Q: What are the two sequences at the start?

A: The target is a LAMTOR5-like ragulator complex protein from Comatulida, possibly one domain of it: MEGELDIQLDKTMNAPGVTGVICTDQQGLCLGVKGESLSQSAGLVTGLAQQAALLSSDGSKVPVVCLEYEKGNILIKSEKGVSMAVRKVKL
The starting binder is an antibody Fv, a heavy and a light variable domain: VH: EVQLVQSGAEVKKPGESLKISCKGSGYTFTDSYIGWVRQMPGKGLEWMGVINVRYGVTRYSPSFQGQVTISADKSISTAYLQWSSLKASDTAMYYCARDGLNNPPYNLNSGLDVWGKGTTVTVSS VL: QSVLTQPPSASGTPGQRVTISCSGSSSNIGLNLEYWYQQLPGTAPKLFIYRANKRPSGVPDRFSGSKSGTSASLAISGLRSEDEADYYCAARDLFSAGDVFGTGTKVTVL

Co-folded model of the target and the binder:
């Protein structure tokens, strides 16, 4: 795992309510994971991001995907072929 | 011209180690995924696994997890498939192939778009 | 990990249309785009169809792909003797995030 990626994942883990984070590539490979394990979901994270991109009329941008639950959410953001999913709890 | 050049045929005995190579040219090798495919004599294609060359991250088919090692050397644009202890059942043709690029757009399930010519591995006592 | 099922063989005379089926599941063909490979005897496979119905440069337009539900199909119109080969479908399995190959279909030109 690249040192800059590891630093970014640690920063994300420090945000309020964040319990887990994963970074994936275009093929669903896990590039790094912190906190509550999302590693078994790497392919699904990438798959959701890729399907969401099909809804955008501007094919160069991927929407932010929010999966809302009663006790928290999962946010999926993508940029330049890398997806990051952040698990958060409601405070 | 985008090419993948594989190392030559190998004849080995059970228990020996082996590392075969796949050298990419004509494109930025670190932008790519390299996959490995086995074809046993007279049989179909079997996906073995893949490496994201930029990050060195691998994924294996469950059938091959723990049986082989996939790696890459970015400085010489080369991917590798390696066995620590060959078995007679490893006798097969092994292909490397480019499994897409790390660049957008996201709707690219392009498949294995560039193939090496294969490396024949024969393991016999 | 599931296997994509293809008929073991298909045949036709020159000029005919031959269709090869590929049966999968909701986790691969149903939710993803499939691709097709041609393997001529003694050679490496070659990508013939990607993203269900797209052809790479250099693949004749008499080759076409289609998808319905969890099944995919490759059609060869105007069959020629050089089309005699093995054909494999493939797709990414959503749950394993790995590729799945079909069992292969040998096309014979009579």
């Amino acid at each position: 795992m690249e040192g800059e990626l590891d630093i970014q994942l640690d920063k994300t883990m420090n945000a309020p309510g964040v319990t887990g984070v994963i970074c994936t590539d275009q093929q669903g490979l896990c590039l790094g994971v912190k906190g509550e394990s999302l590693s078994q979901s790497a392919g699904l994270v990438t798959g959701l991001a890729q399907q969401a991109a099909l809804l955008s009329s501007d094919g160069s941008k991927v929407p932010v995907v929010c999966l809302e639950y009663e006790k928290g959410n999962i946010l999926i953001k993508s940029e330049k072929g890398v997806s990051m999913a952040v698990r958060k709890v409601k405070l | 011209e985008v090419q993948l050049v594989q190392s030559g045929a190998e004849v080995k005995k059970p228990g020996e180690s082996l590392k075969i190579s796949c050298k990419g040219s004509g494109y930025t090798f670190t932008d790519s995924y390299i996959g490995w495919v086995r074809q046993m004599p007279g049989k179909g294609l079997e996906w073995m696994g893949v490496i994201n060359v930029r990050y060195g991250v691998t994924r294996y088919s469950p059938s091959f997890q723990g049986q082989v090692t996939i790696s890459a050397d970015k400085s010489i644009s080369t991917a590798y498939l390696q066995w620590s202890s060959l078995k007679a059942s490893d006798t097969a043709m092994y292909y490397c192939a480019r499994d897409g690029l790390n660049n957008p757009p996201y709707n690219l399930n392009s498949g294995l778009d560039v193939w090496g010519k294969g490396t024949t591995v024969t393991v016999s006592s | 990990q599931s296997v994509l099922t293809q008929p073991p063989s298909a045949s036709g005379t020159p000029g005919q249309r031959v269709t090869i089926s590929c049966s999968g599941s909701s986790s691969n063909i149903g939710l993803n785009l499939e691709y097709w490979y041609q393997q001529l005897p003694g050679t490496a496979p070659k990508l013939f169809i990607y993203r269900a119905n797209k052809r790479p440069s250099g693949v004749p337009d008499r080759f076409s792909g289609s998808k319905s539900g969890t099944s995919a199909s490759l059609a060869i119109s105007g069959l020629r003797s050089e089309d005699e080969a093995d054909y494999y479908c493939a797709a990414r399995d959503l749950f394993s995030a790995g590729d799945v190959f079909g069992t292969g279909t040998k096309v014979t030109v009579l």
Residues are numbered sequentially along each chain. No outcome or structure discussed here is a laboratory measurement; a model computed them all.

Q: Where does the starting design sit in its model?

A: It covers a loop running from target D25 to C30, the strand residue L31 beside it, and a helix around G43 to L54. Heavy-chain Y33 and N52 hydrogen-bond to target D25, Y55 and V57 cover target L31, and Y106 packs on target Q26 and Q50. Light-chain L94 packs on target L44.

Q: True or false: relative to the starting design, the first incumbent, heavy-chain D99S with light-chain L94V would favor binding.

A: False; the mutant is predicted to bind worse, so the incumbent stays. Heavy-chain D99, in CDR-H3, makes a backbone hydrogen bond to target Q27, and light-chain L94, in CDR-L3, packs on target L44. The mutant has no reliable pose, so its new contacts are unknown. Valine is smaller than leucine and may cover L44 less well.

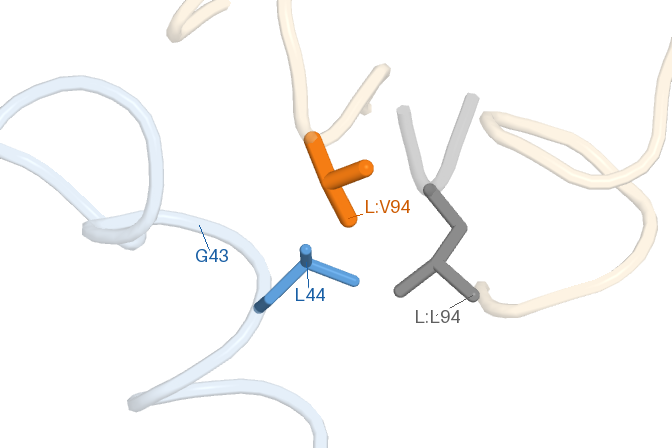
Light-chain L94V near target G43 and L44, with the old side chain gray, the new one orange and the target's residues blue. The close-ups each come from a single predicted structure, whose polar contacts are dashed; the description keeps to bonds found in a majority of the models.

Q: Say what heavy-chain N103E/Y106P does to the interaction.

A: Nothing notable; predicted binding is about level, and the incumbent stays. Both changes are in CDR-H3. N103 only grazes target Q26, and E103 has no steady contact. Y106 leaves target Q26 and Q50, while P106 packs on V62. Neighboring N107 gains hydrogen bonds to target Q50, S78 and G81, but D99 loses its bond to Q27. These gains and losses may roughly cancel.

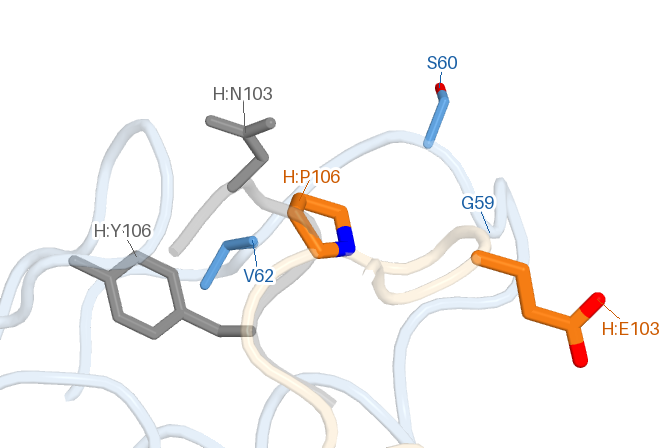
Heavy-chain Y106P and N103E near target G59, S60 and V62, with the old binder laid onto the new pose.

Q: Does heavy-chain N52S/N102I with light-chain A97V cost us anything in binding?

A: Yes, a large predicted loss; the incumbent stays. In CDR-H2, N52 hydrogen-bonds to target D25. N102 lightly touches Q26, K80 and G81, and light-chain A97 has no steady contact. The mutant's pose is too uncertain to read. Serine is shorter than asparagine, so it may not reach D25 as well.

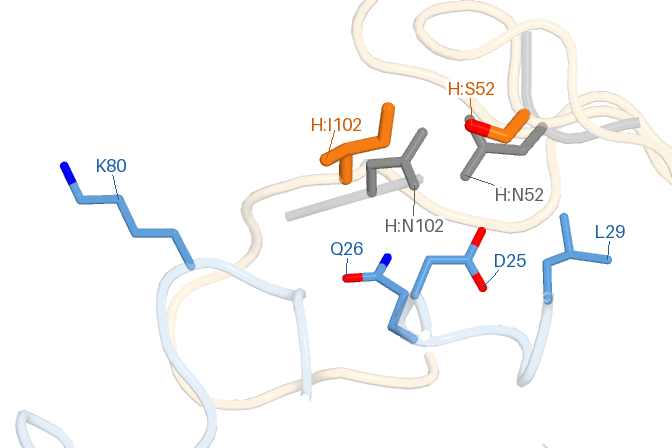
Heavy-chain N102I and N52S near target D25, Q26, L29 and K80.

Q: Would swapping the incumbent for the heavy-chain Y55R/L101E/N107T mutant improve our hit?

A: No, it's a severe setback by prediction, and the incumbent stays. Y55, in CDR-H2, packs on target E2 and L31. In CDR-H3, L101 grazes Q26 and N107 has no steady contact. No trustworthy pose shows what replaces these. Arginine has no aromatic ring and brings a charge to greasy L31, which may be part of the problem.

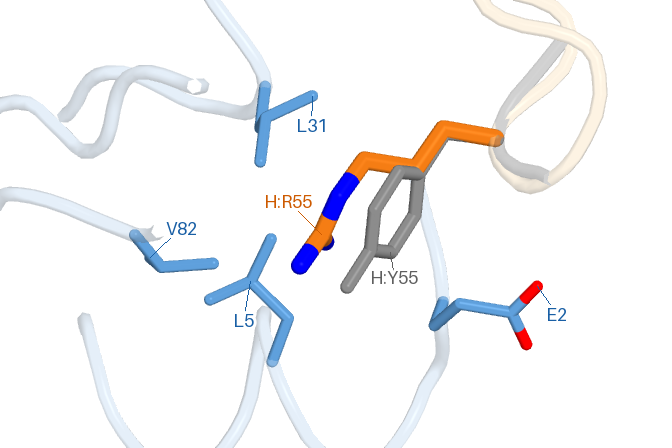
Heavy-chain Y55R near target E2, L5, L31 and V82, with the mutant laid onto the earlier design's pose.

Q: True or false: heavy-chain Y33R/V57G/Y106R would favor binding over the incumbent.

A: False; predicted binding is far worse, and the incumbent stays. All three positions touch the target: Y33 hydrogen-bonds to D25 and to the backbone of Q26, V57 packs on L29 and L31, and Y106 packs on Q26 and Q50. The mutant's own contacts can't be modelled confidently. Glycine has no side chain to cover L29 and L31, a plausible contributor among three changes.

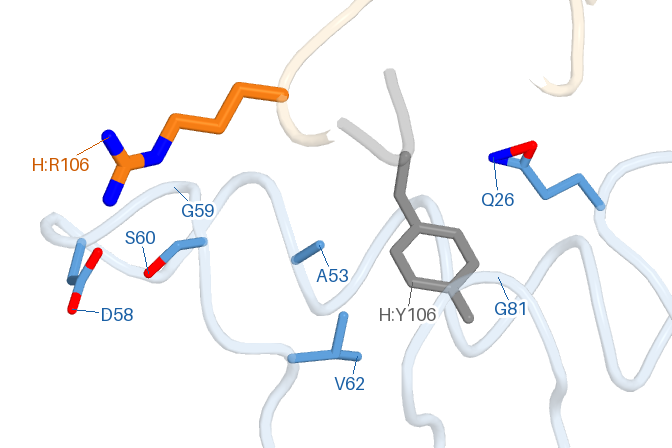
Heavy-chain Y106R near target Q26, A53, D58, G59, S60, V62 and G81, with the mutant laid onto the earlier design's pose.

Q: Say what heavy-chain N52F with light-chain A97S does to the interaction.

A: It loosens it greatly, according to the prediction, so the incumbent stays. N52 again starts with its hydrogen bond to target D25, while light-chain A97 has no steady contact. The new pose is unreliable, but phenylalanine's side chain cannot hydrogen-bond, so losing the D25 bond is a likely factor.

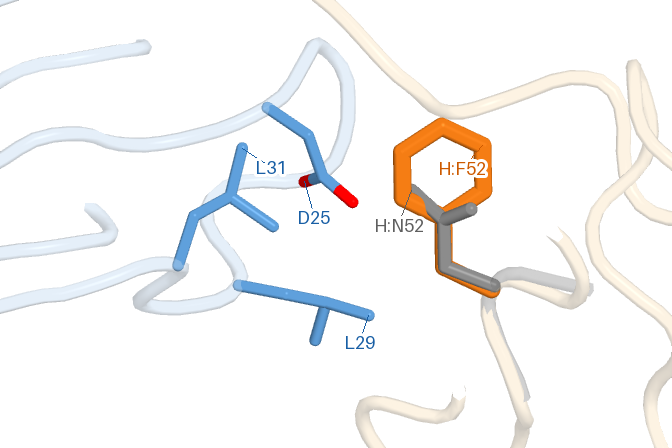
Heavy-chain N52F near target D25, L29 and L31, with the mutant laid onto the earlier design's pose.

Q: Does heavy-chain D99T/Y106H with light-chain L31N cost us any binding?

A: Yes, much of it is predicted to be lost, and the incumbent stays. D99 offers a backbone hydrogen bond to target Q27, Y106 packs on Q26 and Q50, and light-chain L31, in CDR-L1, just grazes Q51. With no dependable pose for the mutant, the contacts don't say which change matters.

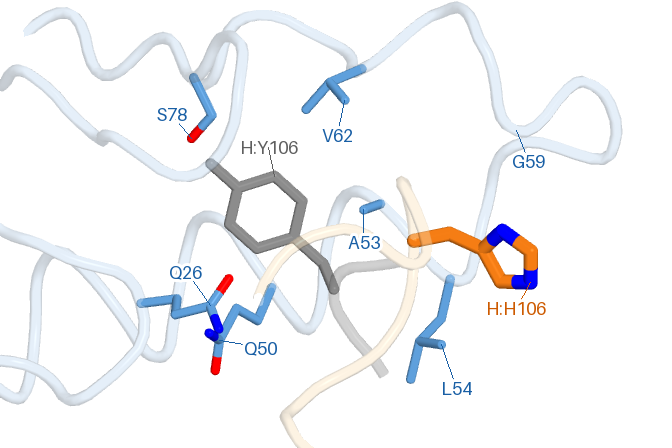
Heavy-chain Y106H near target Q26, Q50, A53, L54, G59, V62 and S78.

Q: Would swapping the incumbent for the heavy-chain G100P/Y106P/L108Q mutant improve our hit?

A: Yes, a predicted improvement; all three changes carry forward. P106 packs on target Q50 and A53, where Y106 packed on Q26 and Q50. P100 grazes Q26, and Q108, like L108, has no steady contact. Elsewhere, Y33 and R59 lose hydrogen bonds to the backbones of Q26 and Q27, and Y55 leaves E2. Contacts alone don't explain the gain; two prolines may help by stiffening the loop.

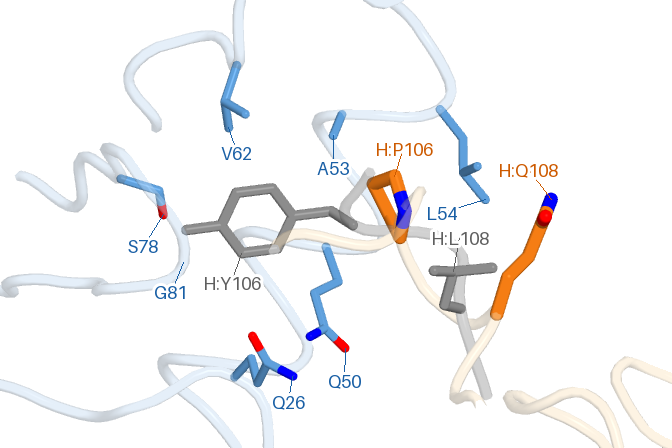
Heavy-chain Y106P and L108Q near target Q26, Q50, A53, L54, V62, S78 and G81.

Q: True or false: heavy-chain R54Y with light-chain L31I/R92I would favor binding over this new incumbent.

A: False; it's predicted to bind worse, and the incumbent stays. Y54 still packs on target M1, as R54 did, and light-chain I92 still packs on Q27, as R92 did. Light-chain I31 keeps Q51 and adds G47 and a backbone hydrogen bond to Q51. Heavy-chain P106 loses Q50, but the contacts don't clearly account for the result.

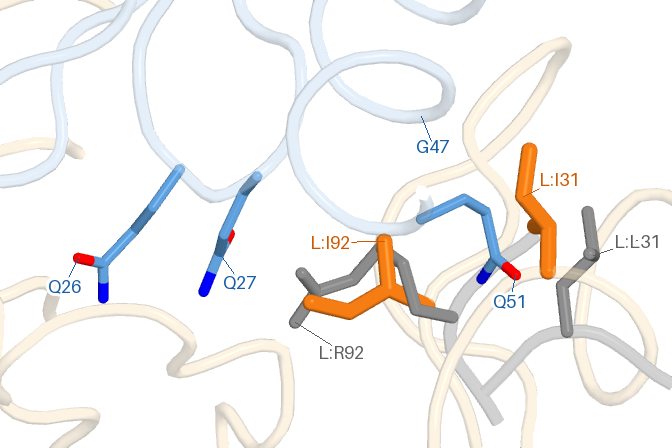
Light-chain L31I and R92I near target Q26, Q27, G47 and Q51.

Q: Say what heavy-chain Y55L/G56E does to the interaction.

A: It is predicted to loosen it severely; the incumbent stays. Y55 now packs on target M1 and L31, and G56 has no steady contact. The mutant lacks a confident pose. Leucine is greasy but has no aromatic ring, so it may cover this patch less fully, though G56E could also be to blame.

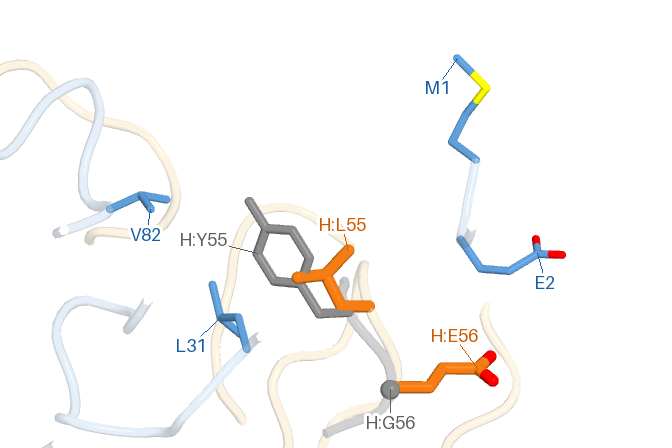
Heavy-chain Y55L and G56E near target M1, E2, L31 and V82.

Q: Does light-chain L33G/R92H cost us anything in binding?

A: No, it brings a large predicted gain, and both changes carry forward. In CDR-L3, H92 keeps R92's packing on target Q27 and adds a hydrogen bond to that residue's backbone. Position 33 has no steady contact before or after. Heavy-chain Y55 regains E2 and N107 gains Q50 and G81, while light-chain L94 leaves L44. The new H92 bond may help, but the pair is untested separately.

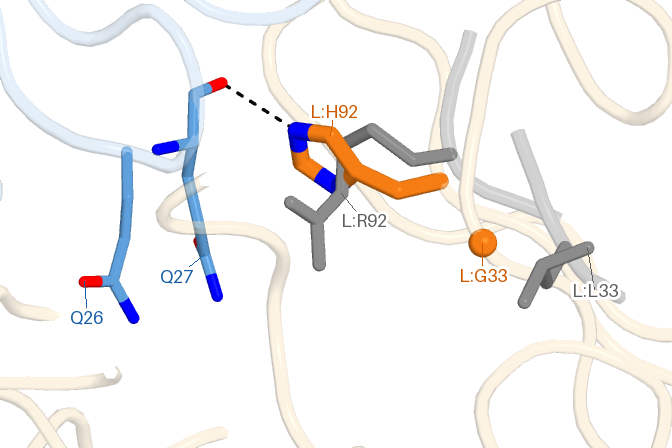
Light-chain R92H and L33G near target Q26 and Q27.

Q: Would swapping the incumbent for the heavy-chain D99S, light-chain L31F/G98R mutant improve our hit?

A: Yes, it's a predicted improvement, and all three changes carry forward. Light-chain F31 packs on target G47 and Q51, where L31 had a backbone hydrogen bond to Q51. Heavy-chain S99 only grazes Q27, losing D99's hydrogen bond, and light-chain position 98 has no steady contact either way. Phenylalanine's larger surface may help at the helix, but nothing isolates it.

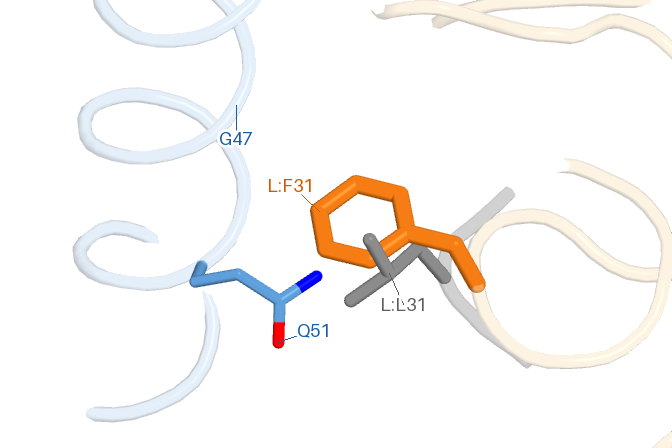
Light-chain L31F near target G47 and Q51.

Q: True or false: heavy-chain N52D/Y55F/R59N would favor binding over the incumbent.

A: False; predicted binding is worse, and the incumbent stays. D52 puts a negative charge close to target D25, where N52 made a hydrogen bond. F55 keeps L5 and L31 and gains V82 but loses E2, and N59 still packs on L29, as R59 did. Repulsion between the two acids is a likely factor.

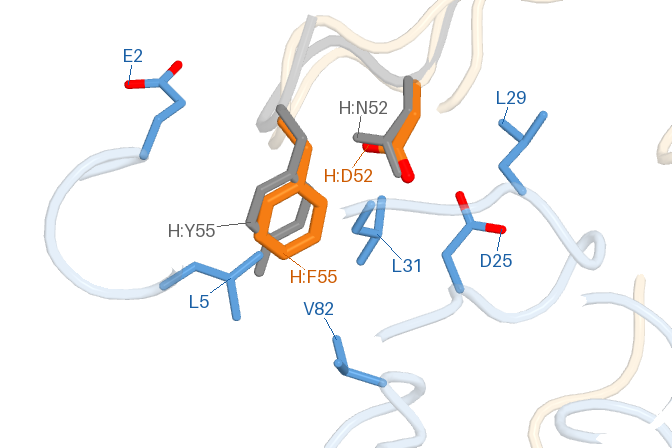
Heavy-chain Y55F and N52D near target E2, L5, D25, L29, L31 and V82.

Q: Say what heavy-chain Y55I/S99L with light-chain F95Y does to the interaction.

A: It loosens it greatly, the model predicts, so the incumbent stays. I55 keeps target L31 but loses Y55's packing on E2 and L5. L99 packs on Q27, which S99 merely grazed, and light-chain Y95 keeps L44 but loses F95's contact with G43. The smaller, ringless isoleucine may leave the patch around L31 less covered.

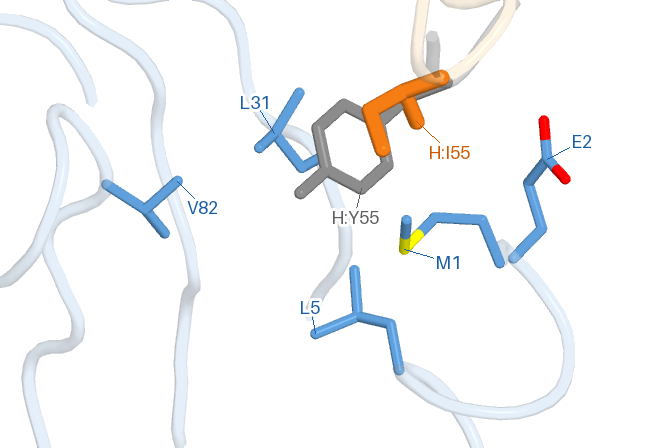
Heavy-chain Y55I near target M1, E2, L5, L31 and V82.

Q: Does heavy-chain Y55V/N103S/P105L cost us any binding?

A: Yes, binding is predicted to drop, and the incumbent stays. V55 merely grazes target M1, E2 and L31, where Y55 packed on E2, L5 and L31. S103 loses N103's backbone hydrogen bond to Q26, and L105 shifts from V62 to G59 and S60. Valine's small size may explain the weak contact at 55, but the three changes can't be separated.

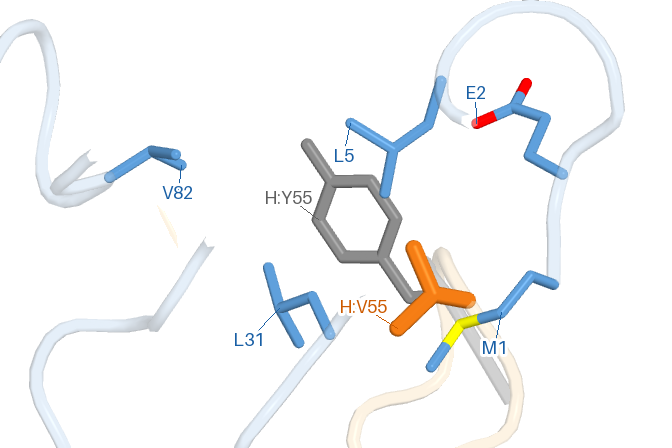
Heavy-chain Y55V near target M1, E2, L5, L31 and V82.

Q: Which design finishes as the overall best?

A: The last incumbent, predicted to bind far better than the start. It carries heavy-chain D99S/G100P/Y106P/L108Q and light-chain L31F/L33G/R92H/G98R: VH: EVQLVQSGAEVKKPGESLKISCKGSGYTFTDSYIGWVRQMPGKGLEWMGVINVRYGVTRYSPSFQGQVTISADKSISTAYLQWSSLKASDTAMYYCARSPLNNPPPNQNSGLDVWGKGTTVTVSS VL: QSVLTQPPSASGTPGQRVTISCSGSSSNIGFNGEYWYQQLPGTAPKLFIYRANKRPSGVPDRFSGSKSGTSASLAISGLRSEDEADYYCAAHDLFSARDVFGTGTKVTVL

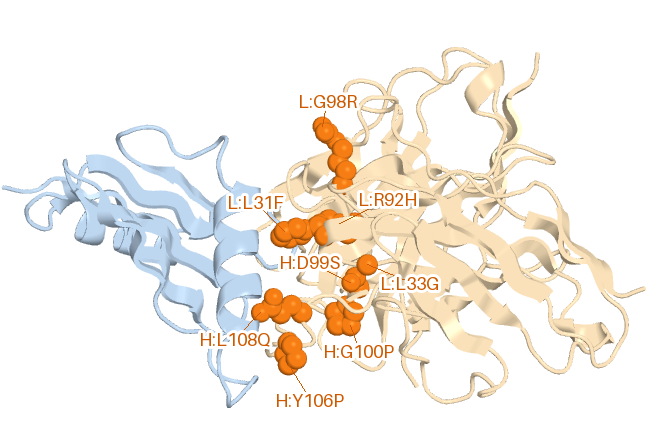
The whole final complex, with the target pale blue, the binder pale orange and the side chains that differ from the start shown as orange spheres.

Q: So what does this target want from a binder?

A: The predictions favor a small, neutral hydrogen-bonding side chain at heavy-chain 52, facing target D25: asparagine stays, while mutants with serine, phenylalanine or aspartate there all fare worse. At heavy-chain 55 they favor tyrosine over E2, L5 and L31; arginine, leucine, phenylalanine, isoleucine and valine all appear in losing mutants, though never alone. Heavy-chain Y33 at D25 and V57 over L29 and L31 look worth keeping, on thinner evidence.

In CDR-H3, proline at 106 is tolerated or better, while arginine and histidine appear in losing sets. On the light chain, histidine at 92 suits Q27, and phenylalanine at 31 suits G47 and Q51; both arrive in winning combinations, so their individual credit is unproven. The things to avoid are acid beside D25, and small or charged replacements for the ring over L31. Contact counting alone is a poor guide, since some mutants gain contacts without gaining predicted binding.